Substitutions in a minibinder against a DUF4265 protein

The target was a DUF4265 domain-containing protein from Enterobacteriaceae, or possibly one domain of it.

Target sequence: MEAYLTSKSEFIKVTFRLIQDEDGYPPVSYESVWLKRNSNGEYELDNIPLYIYGVSKGDVITFQKSNDEYVVGGIAKRKGNSTLRIYINEAQQKENVISALKSLGGHIGTSASAALFSLDIPSDIPFLRVDAFLKSKYDDGILDYEDACLQHGDIDPIRVTECERLFNIACTTP

The site was a patch of strands and loops bordered by a helix. The starting design, a 75-residue minibinder, met it mainly through its first helix and first two strands.

Starting sequence: MESAEGFSESDIDEVFSRLEASGPSDQPEIFSWTADNGNDYSIIIKGNIARVKNTSKKVVAKFRLEDDEWVLIPV

Structure prediction before any mutation:
Amino acid sequence: MEAYLTSKSEFIKVTFRLIQDEDGYPPVSYESVWLKRNSNGEYELDNIPLYIYGVSKGDVITFQKSNDEYVVGGIAKRKGNSTLRIYINEAQQKENVISALKSLGGHIGTSASAALFSLDIPSDIPFLRVDAFLKSKYDDGILDYEDACLQHGDIDPIRVTECERLFNIACTTP
Amino acid sequence: MESAEGFSESDIDEVFSRLEASGPSDQPEIFSWTADNGNDYSIIIKGNIARVKNTSKKVVAKFRLEDDEWVLIPV
Repeated sequence: MEAYLTSKSEFIKVTFRLIQDEDGYPPVSYESVWLKRNSNGEYELDNIPLYIYGVSKGDVITFQKSNDEYVVGGIAKRKGNSTLRIYINEAQQKENVISALKSLGGHIGTSASAALFSLDIPSDIPFLRVDAFLKSKYDDGILDYEDACLQHGDIDPIRVTECERLFNIACTTP
Repeated sequence: MESAEGFSESDIDEVFSRLEASGPSDQPEIFSWTADNGNDYSIIIKGNIARVKNTSKKVVAKFRLEDDEWVLIPV
């Protein structure tokens, strides 16, 4: 048995291919993440996704080798975290928004853009409390936000279905 | 390191473990994660340079890929 990959590093880098729209968004054609091997021999996503739809930190991801890279194969298990993508309209408010989201129990993923970041909402954090804060700031014109991955049980099923439809459009899975 | 406020030697070791799975990149790659210390960081890999930033965009660590090994360099 060749166990060097699993015994040399607890992390594996895998790549998601992204579909860019006519305006060139997202500004990259792929996004790489780290997977960490757990005690059951499964690989859990150990990043806060930025442009990827349909997965959140903790989800069990399968992958396959393609040339000298690992490419995502599928999602074997979902762990209940949700991911939102947040666009700050008022730059002077960004640090206050981030501080508040952290106080609510969220975790922040940054981007190259000063205005864009992602939010990881752990499964044990009330999604509706975080969403109410974001809705208030959206109504005040401070930010826009979008659903990237919705796994909390207290979310309107119609909203979850629409988010899953975006996953099918944004990724190259048939 | 005698301080626990910032980016410790164990935080640097955690980054090395992740960088062992990562190579150089022509296109900038950004990885955001929550460290064992509970803080959120991102690492930006472009070419042979990796920069670790906190959520305030302050660079807390910097690495260069030299002879197929990542090496800690001054910020």

All structures and effects described here came from a prediction model, and real binding may differ. Each variant was built on, and compared with, the best design so far, called the working design.

At first pass, p.Arg18Gln + p.Glu20Arg + p.Ala21Gln + p.Lys57Pro seemed to hurt predicted binding. In the binder's helix, Arg18 had formed a salt bridge with target Asp46, and Ala21 had rested on target Phe11 and Ile12. Both glutamines touched only target Trp34, while Arg20 and the loop residue Pro57 made no steady contact. The pose shifted, and no single substitution could be blamed. The starting design was kept.

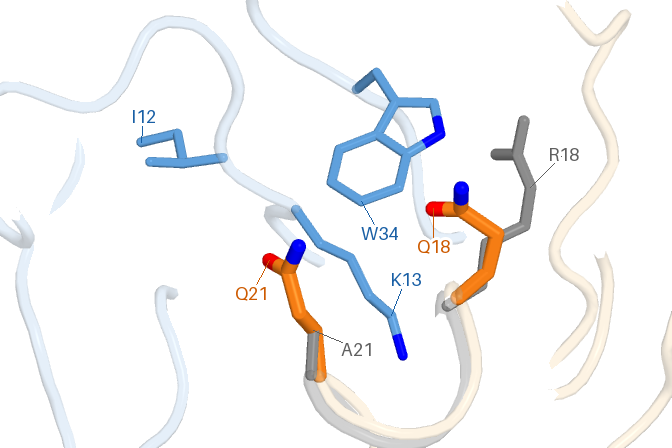
Binder p.Ala21Gln and p.Arg18Gln near target Ile12, Lys13 and Trp34, with the old binder overlaid on the new pose (old side chains gray, new orange, target blue). In every panel, a dashed line is a polar contact in that particular model; the discussion ignores those that don't recur across predictions.

Predicted binding after p.Ala21Tyr was far weaker. The tyrosine still touched target Phe11 but lost alanine's contact with Ile12. Its bulky ring probably fitted poorly where the helix lay close to the target, and it was discarded.

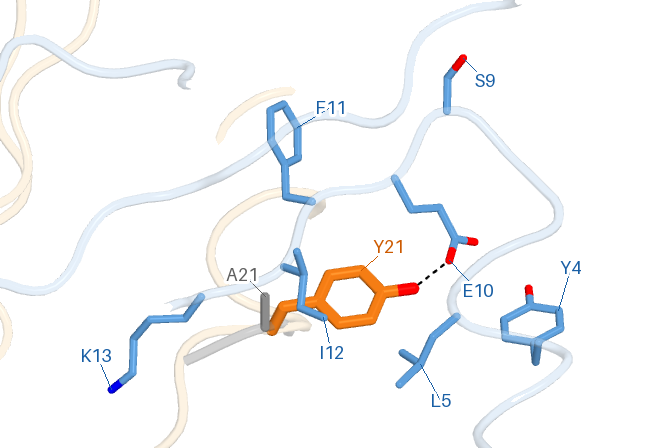
Binder p.Ala21Tyr beside target Phe11, Ile12 and Lys13.

The binder with p.Ser22Glu + p.Glu29Gln + p.Asp40Pro + p.Ile43Phe was a far weaker predicted hit than the working design. Binder Ser22, in a loop, and Ile43, in the second strand, had both contacted target Trp34. Glu29 had paired with target Lys13, and Asp40 had hydrogen-bonded to target His107 and Ile108. All these contacts vanished in a different pose, with Gln29 only grazing target Asn89. Proline may also have disrupted the second strand, but the effects could not be separated. The set was dropped.

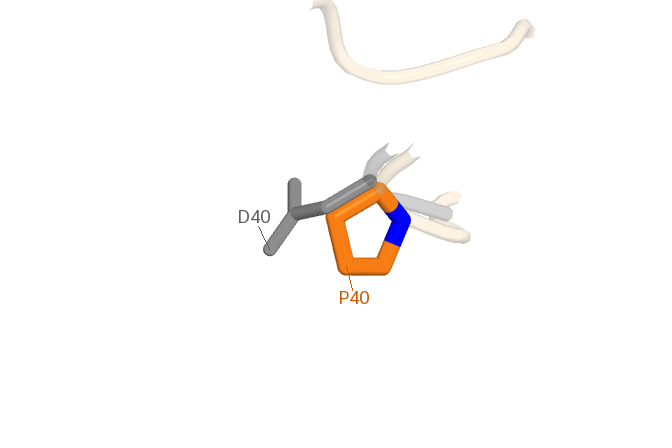
Binder p.Asp40Pro, with the old binder overlaid on the new pose and no target residue close enough to draw.

I'd call p.Ser17Ala a large win for predicted binding. This helix position lay against target Phe11 before and after. Alanine favors helices and suits an aromatic neighbor better than a polar hydroxyl does, which may explain the gain. Elsewhere, binder Thr34 gained a hydrogen bond to target Lys57 and a few contacts lapsed, so contacts alone did not account for so large an effect. This became the working design.

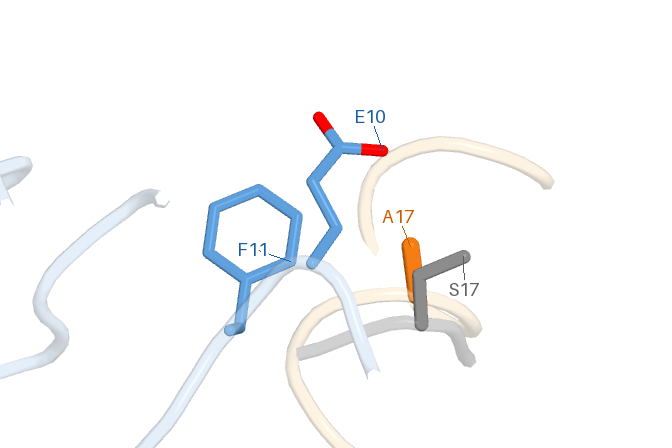
Binder p.Ser17Ala beside target Glu10 and Phe11.

The p.Lys57Glu variant was predicted to bind the target better. The binder's loop lysine had hydrogen-bonded to the backbone of target Ser111 and Ser113, but sat near the like charge of target Lys94. Glutamate gave up those bonds and replaced the likely repulsion with a salt bridge. It was carried forward.

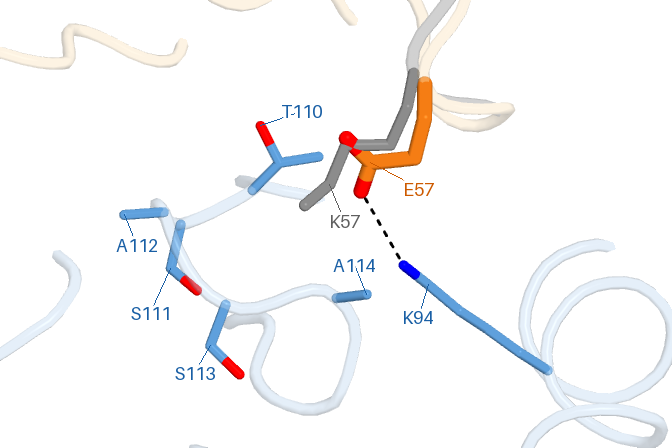
Binder p.Lys57Glu near target Lys94, Ser111 and Ser113.

A quick look at p.Glu5Asp + p.Phe31His + p.Ser32Asn + p.Trp33Val suggested that it helped predicted binding. Binder position 5 stayed off the interface, and the other three lay in the first strand. His31 kept phenylalanine's contacts with target Val33 and Trp34, lost those with target Lys13 and Ser32, and hydrogen-bonded to target Asn47. Asn32 lost a backbone bond to Asn47 but kept serine's bonds to the backbone of target Ile48 and Thr110, and now also packed against Thr110. Binder Val33 settled against target Trp34, which the tryptophan had only brushed. Valine suits strands and histidine can both pack and hydrogen-bond, but the credit belonged to the group. All four entered the working design.

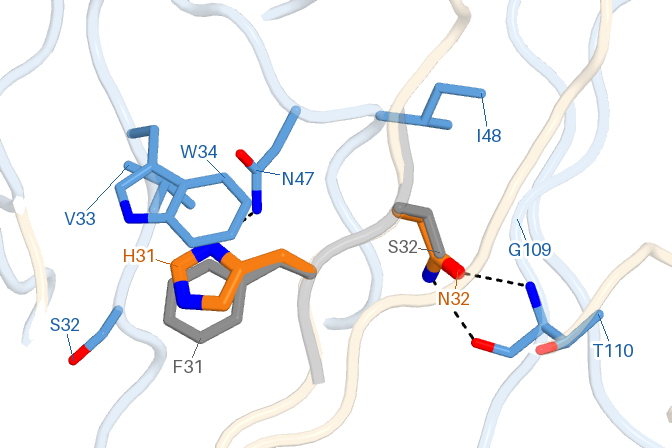
Binder p.Ser32Asn and p.Phe31His among target Val33, Trp34, Asn47, Ile48 and Thr110.

Modelled binding after p.Glu57Asp was about the same. The shorter aspartate lost the salt bridge to target Lys94 at no evident cost. The earlier gain here therefore probably owed more to removing a positive charge than to forming the bridge. Glu57 stayed.

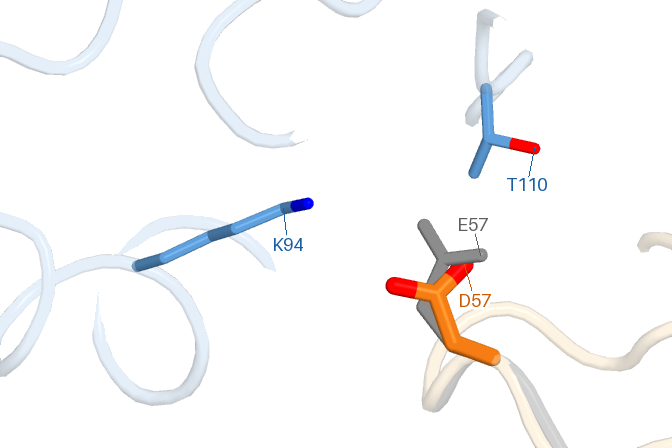
Binder p.Glu57Asp near target Lys94 and Thr110.

With p.Glu2Lys + p.Ala50Leu + p.Lys53Val + p.Val71Lys, the binder was a weaker predicted hit. None of these positions, one near the N-terminus and three in later strands, touched the target steadily before or after. Small shifts elsewhere, including the loss of binder Leu19's contact with target Trp34, did not clearly explain the result. An effect on the binder's own fold was possible. The set was not kept.

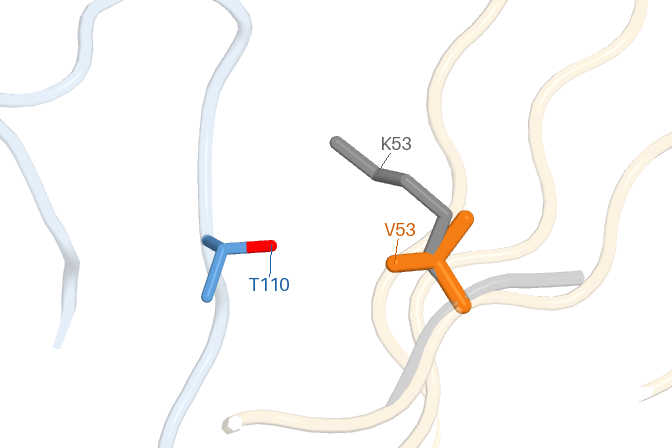
Binder p.Lys53Val near target Thr110.

I'd call p.Asn37Ser neutral for predicted binding. Neither residue in this binder loop made steady contact with the target, and the working design stood.

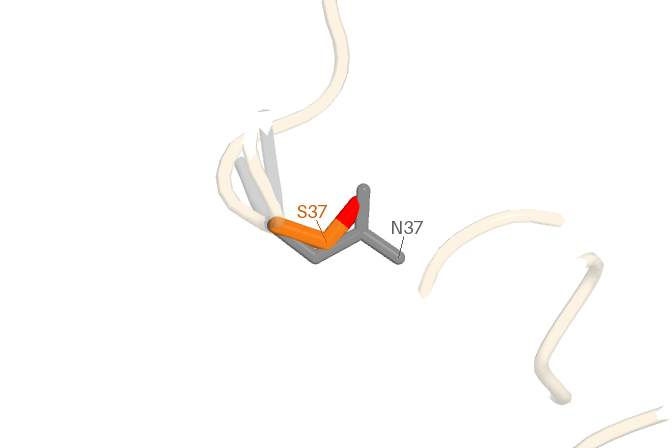
Binder p.Asn37Ser, with no target residue near enough to draw.

The p.Glu66Val variant was expected to bind about as well as the working design. This fourth-strand position was off the interface with either side chain, which probably made its charge unimportant. Glu66 was retained.

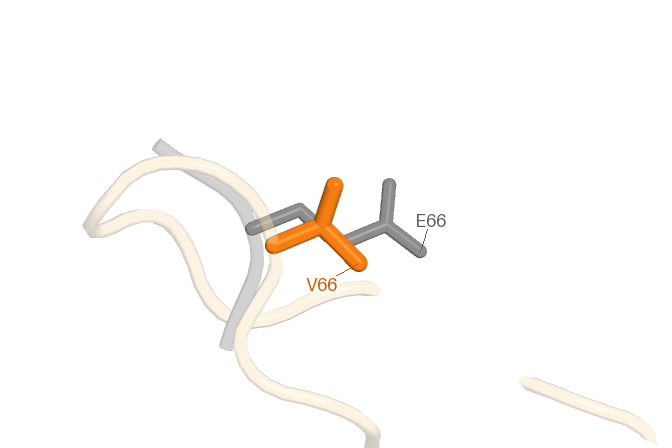
Binder p.Glu66Val, with no target residue in drawing range.

On a quick pass, p.Asn32Asp seemed to hurt predicted binding badly. Binder Asn32 had paired with target Ile48 and fitted against Gly109 and Thr110, whereas the aspartate variant could not be placed reliably. The two side chains are similar in size, so the likely problem was a negative charge pressed against the target's backbone. Asn32 stayed.

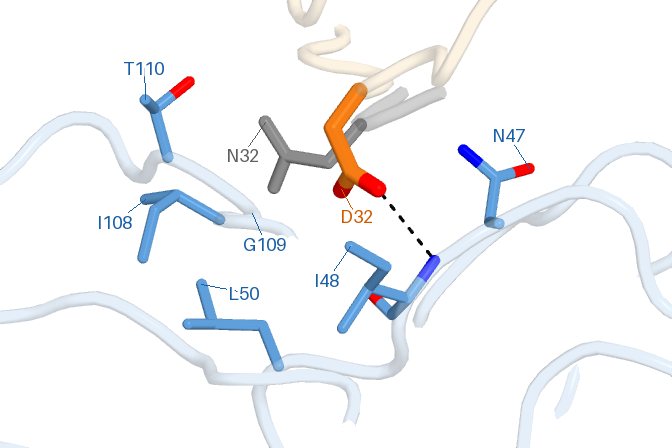
Binder p.Asn32Asp among target Ile48, Gly109 and Thr110.

Computed binding after p.Ser22Ile + p.Asn32Arg + p.Thr34Ser + p.Ser42Met was far weaker. The original binder residues had hydrogen-bonded to target Trp34, Thr110, Lys57 and Thr110 again, respectively. No trustworthy pose emerged, so new contacts could not be read. A long, charged arginine at position 32 was a plausible cause, but so was replacing two hydrogen-bonding serines with nonpolar residues. All four were discarded.

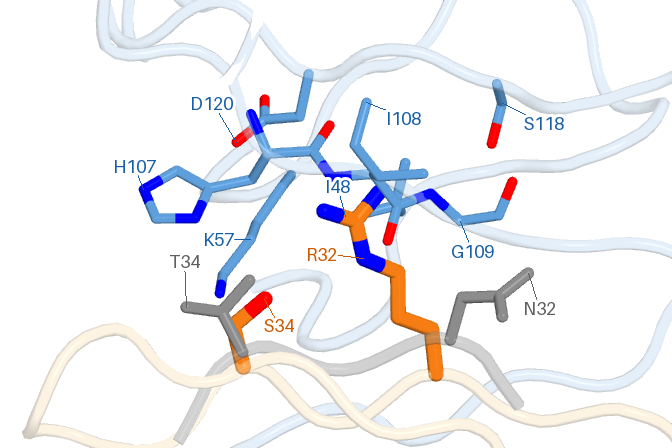
Binder p.Asn32Arg and p.Thr34Ser overlaid on the earlier pose, near target Ile48, Lys57, His107 and Gly109.

The binder carrying p.Asp11Glu was a comparable predicted hit to the working design. This helix position kept its charge and had no steady target contact either way. The substitution was not adopted.

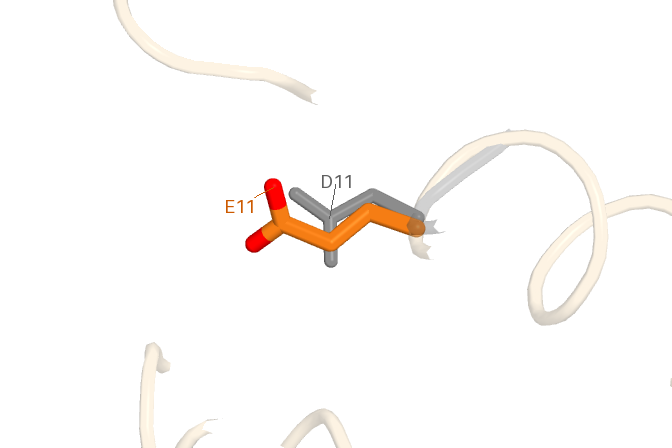
Binder p.Asp11Glu, with no target residue close enough to show.

I'd call p.Glu29Arg a large loss for predicted binding. In the binder's first strand, Glu29 had lain against target Lys13 and Ser32 and formed a salt bridge with the lysine. With arginine, the complex had no dependable pose, probably because attraction had turned into repulsion. Glu29 was kept.

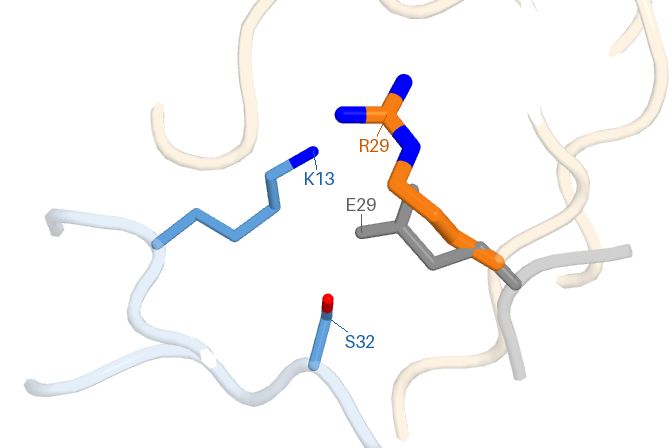
Binder p.Glu29Arg overlaid on the earlier pose, beside target Lys13 and Ser32.

The p.Met1Phe variant was predicted to bind about equally well. Neither N-terminal residue held a contact with the target. The hydrogen bond from binder Thr34 to target Lys57 disappeared, which suggested that it mattered little. The working design was unchanged.

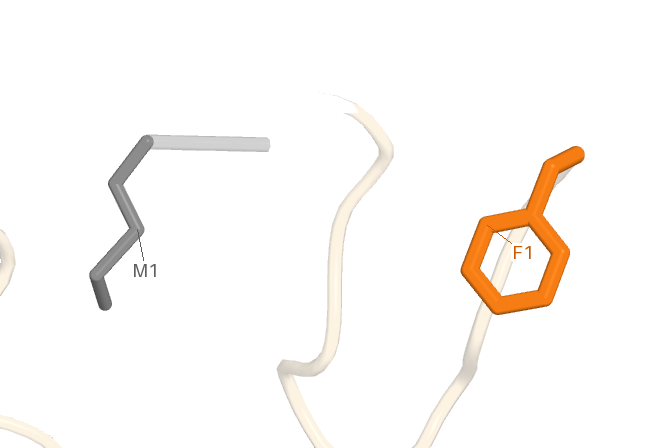
Binder p.Met1Phe, with the old binder overlaid on the new pose and no target residue near enough to show.

At first pass, p.Asp40Ala seemed to hurt predicted binding greatly. From the binder's second strand, Asp40 had packed against target His107 and Ile108, hydrogen-bonding to the former and to the backbone of the latter. Alanine kept only the packing on Ile108, and the pose shifted. The carboxylate probably anchored this edge of the interface, consistent with the poor result of the set containing Pro40. Alanine was rejected.

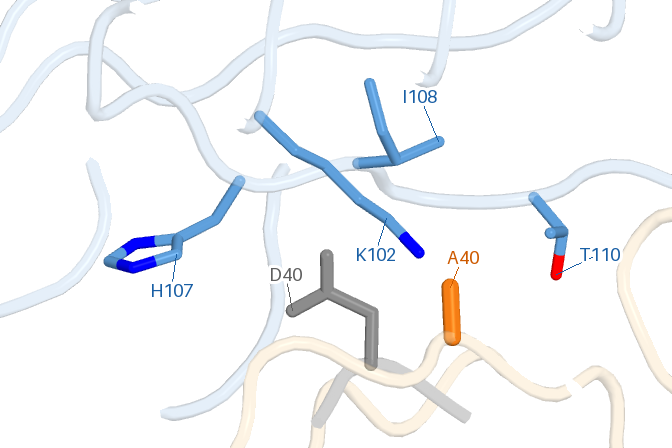
Binder p.Asp40Ala near target Lys102, His107 and Ile108.

The best design overall carried p.Glu5Asp + p.Ser17Ala + p.Phe31His + p.Ser32Asn + p.Trp33Val + p.Lys57Glu. It was predicted to bind far better than the start, with a confidently modelled interface.

Final sequence: MESADGFSESDIDEVFARLEASGPSDQPEIHNVTADNGNDYSIIIKGNIARVKNTSEKVVAKFRLEDDEWVLIPV

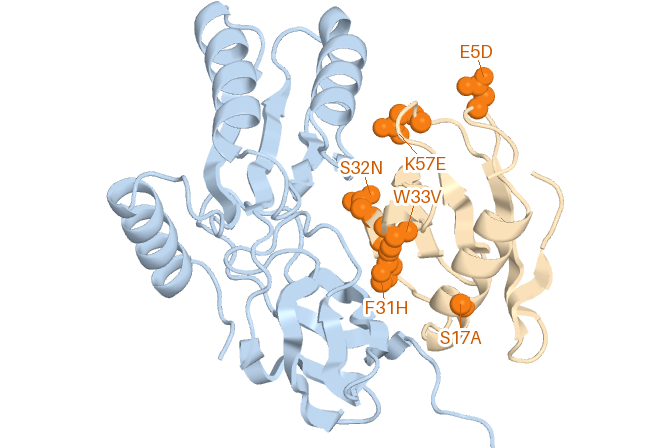
The final complex, with the target pale blue, the binder pale orange and side chains that differ from the start as orange spheres.

For this target, the predictions favored small side chains at binder positions 17 and 21, with alanine at both against target Phe11. They favored glutamate at 29 facing target Lys13, aspartate at 40 facing target His107 and Ile108, and either acidic residue at 57 near target Lys94. Position 32 suited a compact, uncharged polar residue, its backbone paired with target Ile48. Target Trp34 was surrounded by binder Arg18, Leu19, Ser22, His31, Val33 and Ile43, though none of these was tested alone.

The predictions argued against a bulky ring at binder position 21, positive charge at 29 or 57, aspartate at 32, and removing the carboxylate at 40. Single substitutions away from the interface made little difference, but several together lowered predicted binding.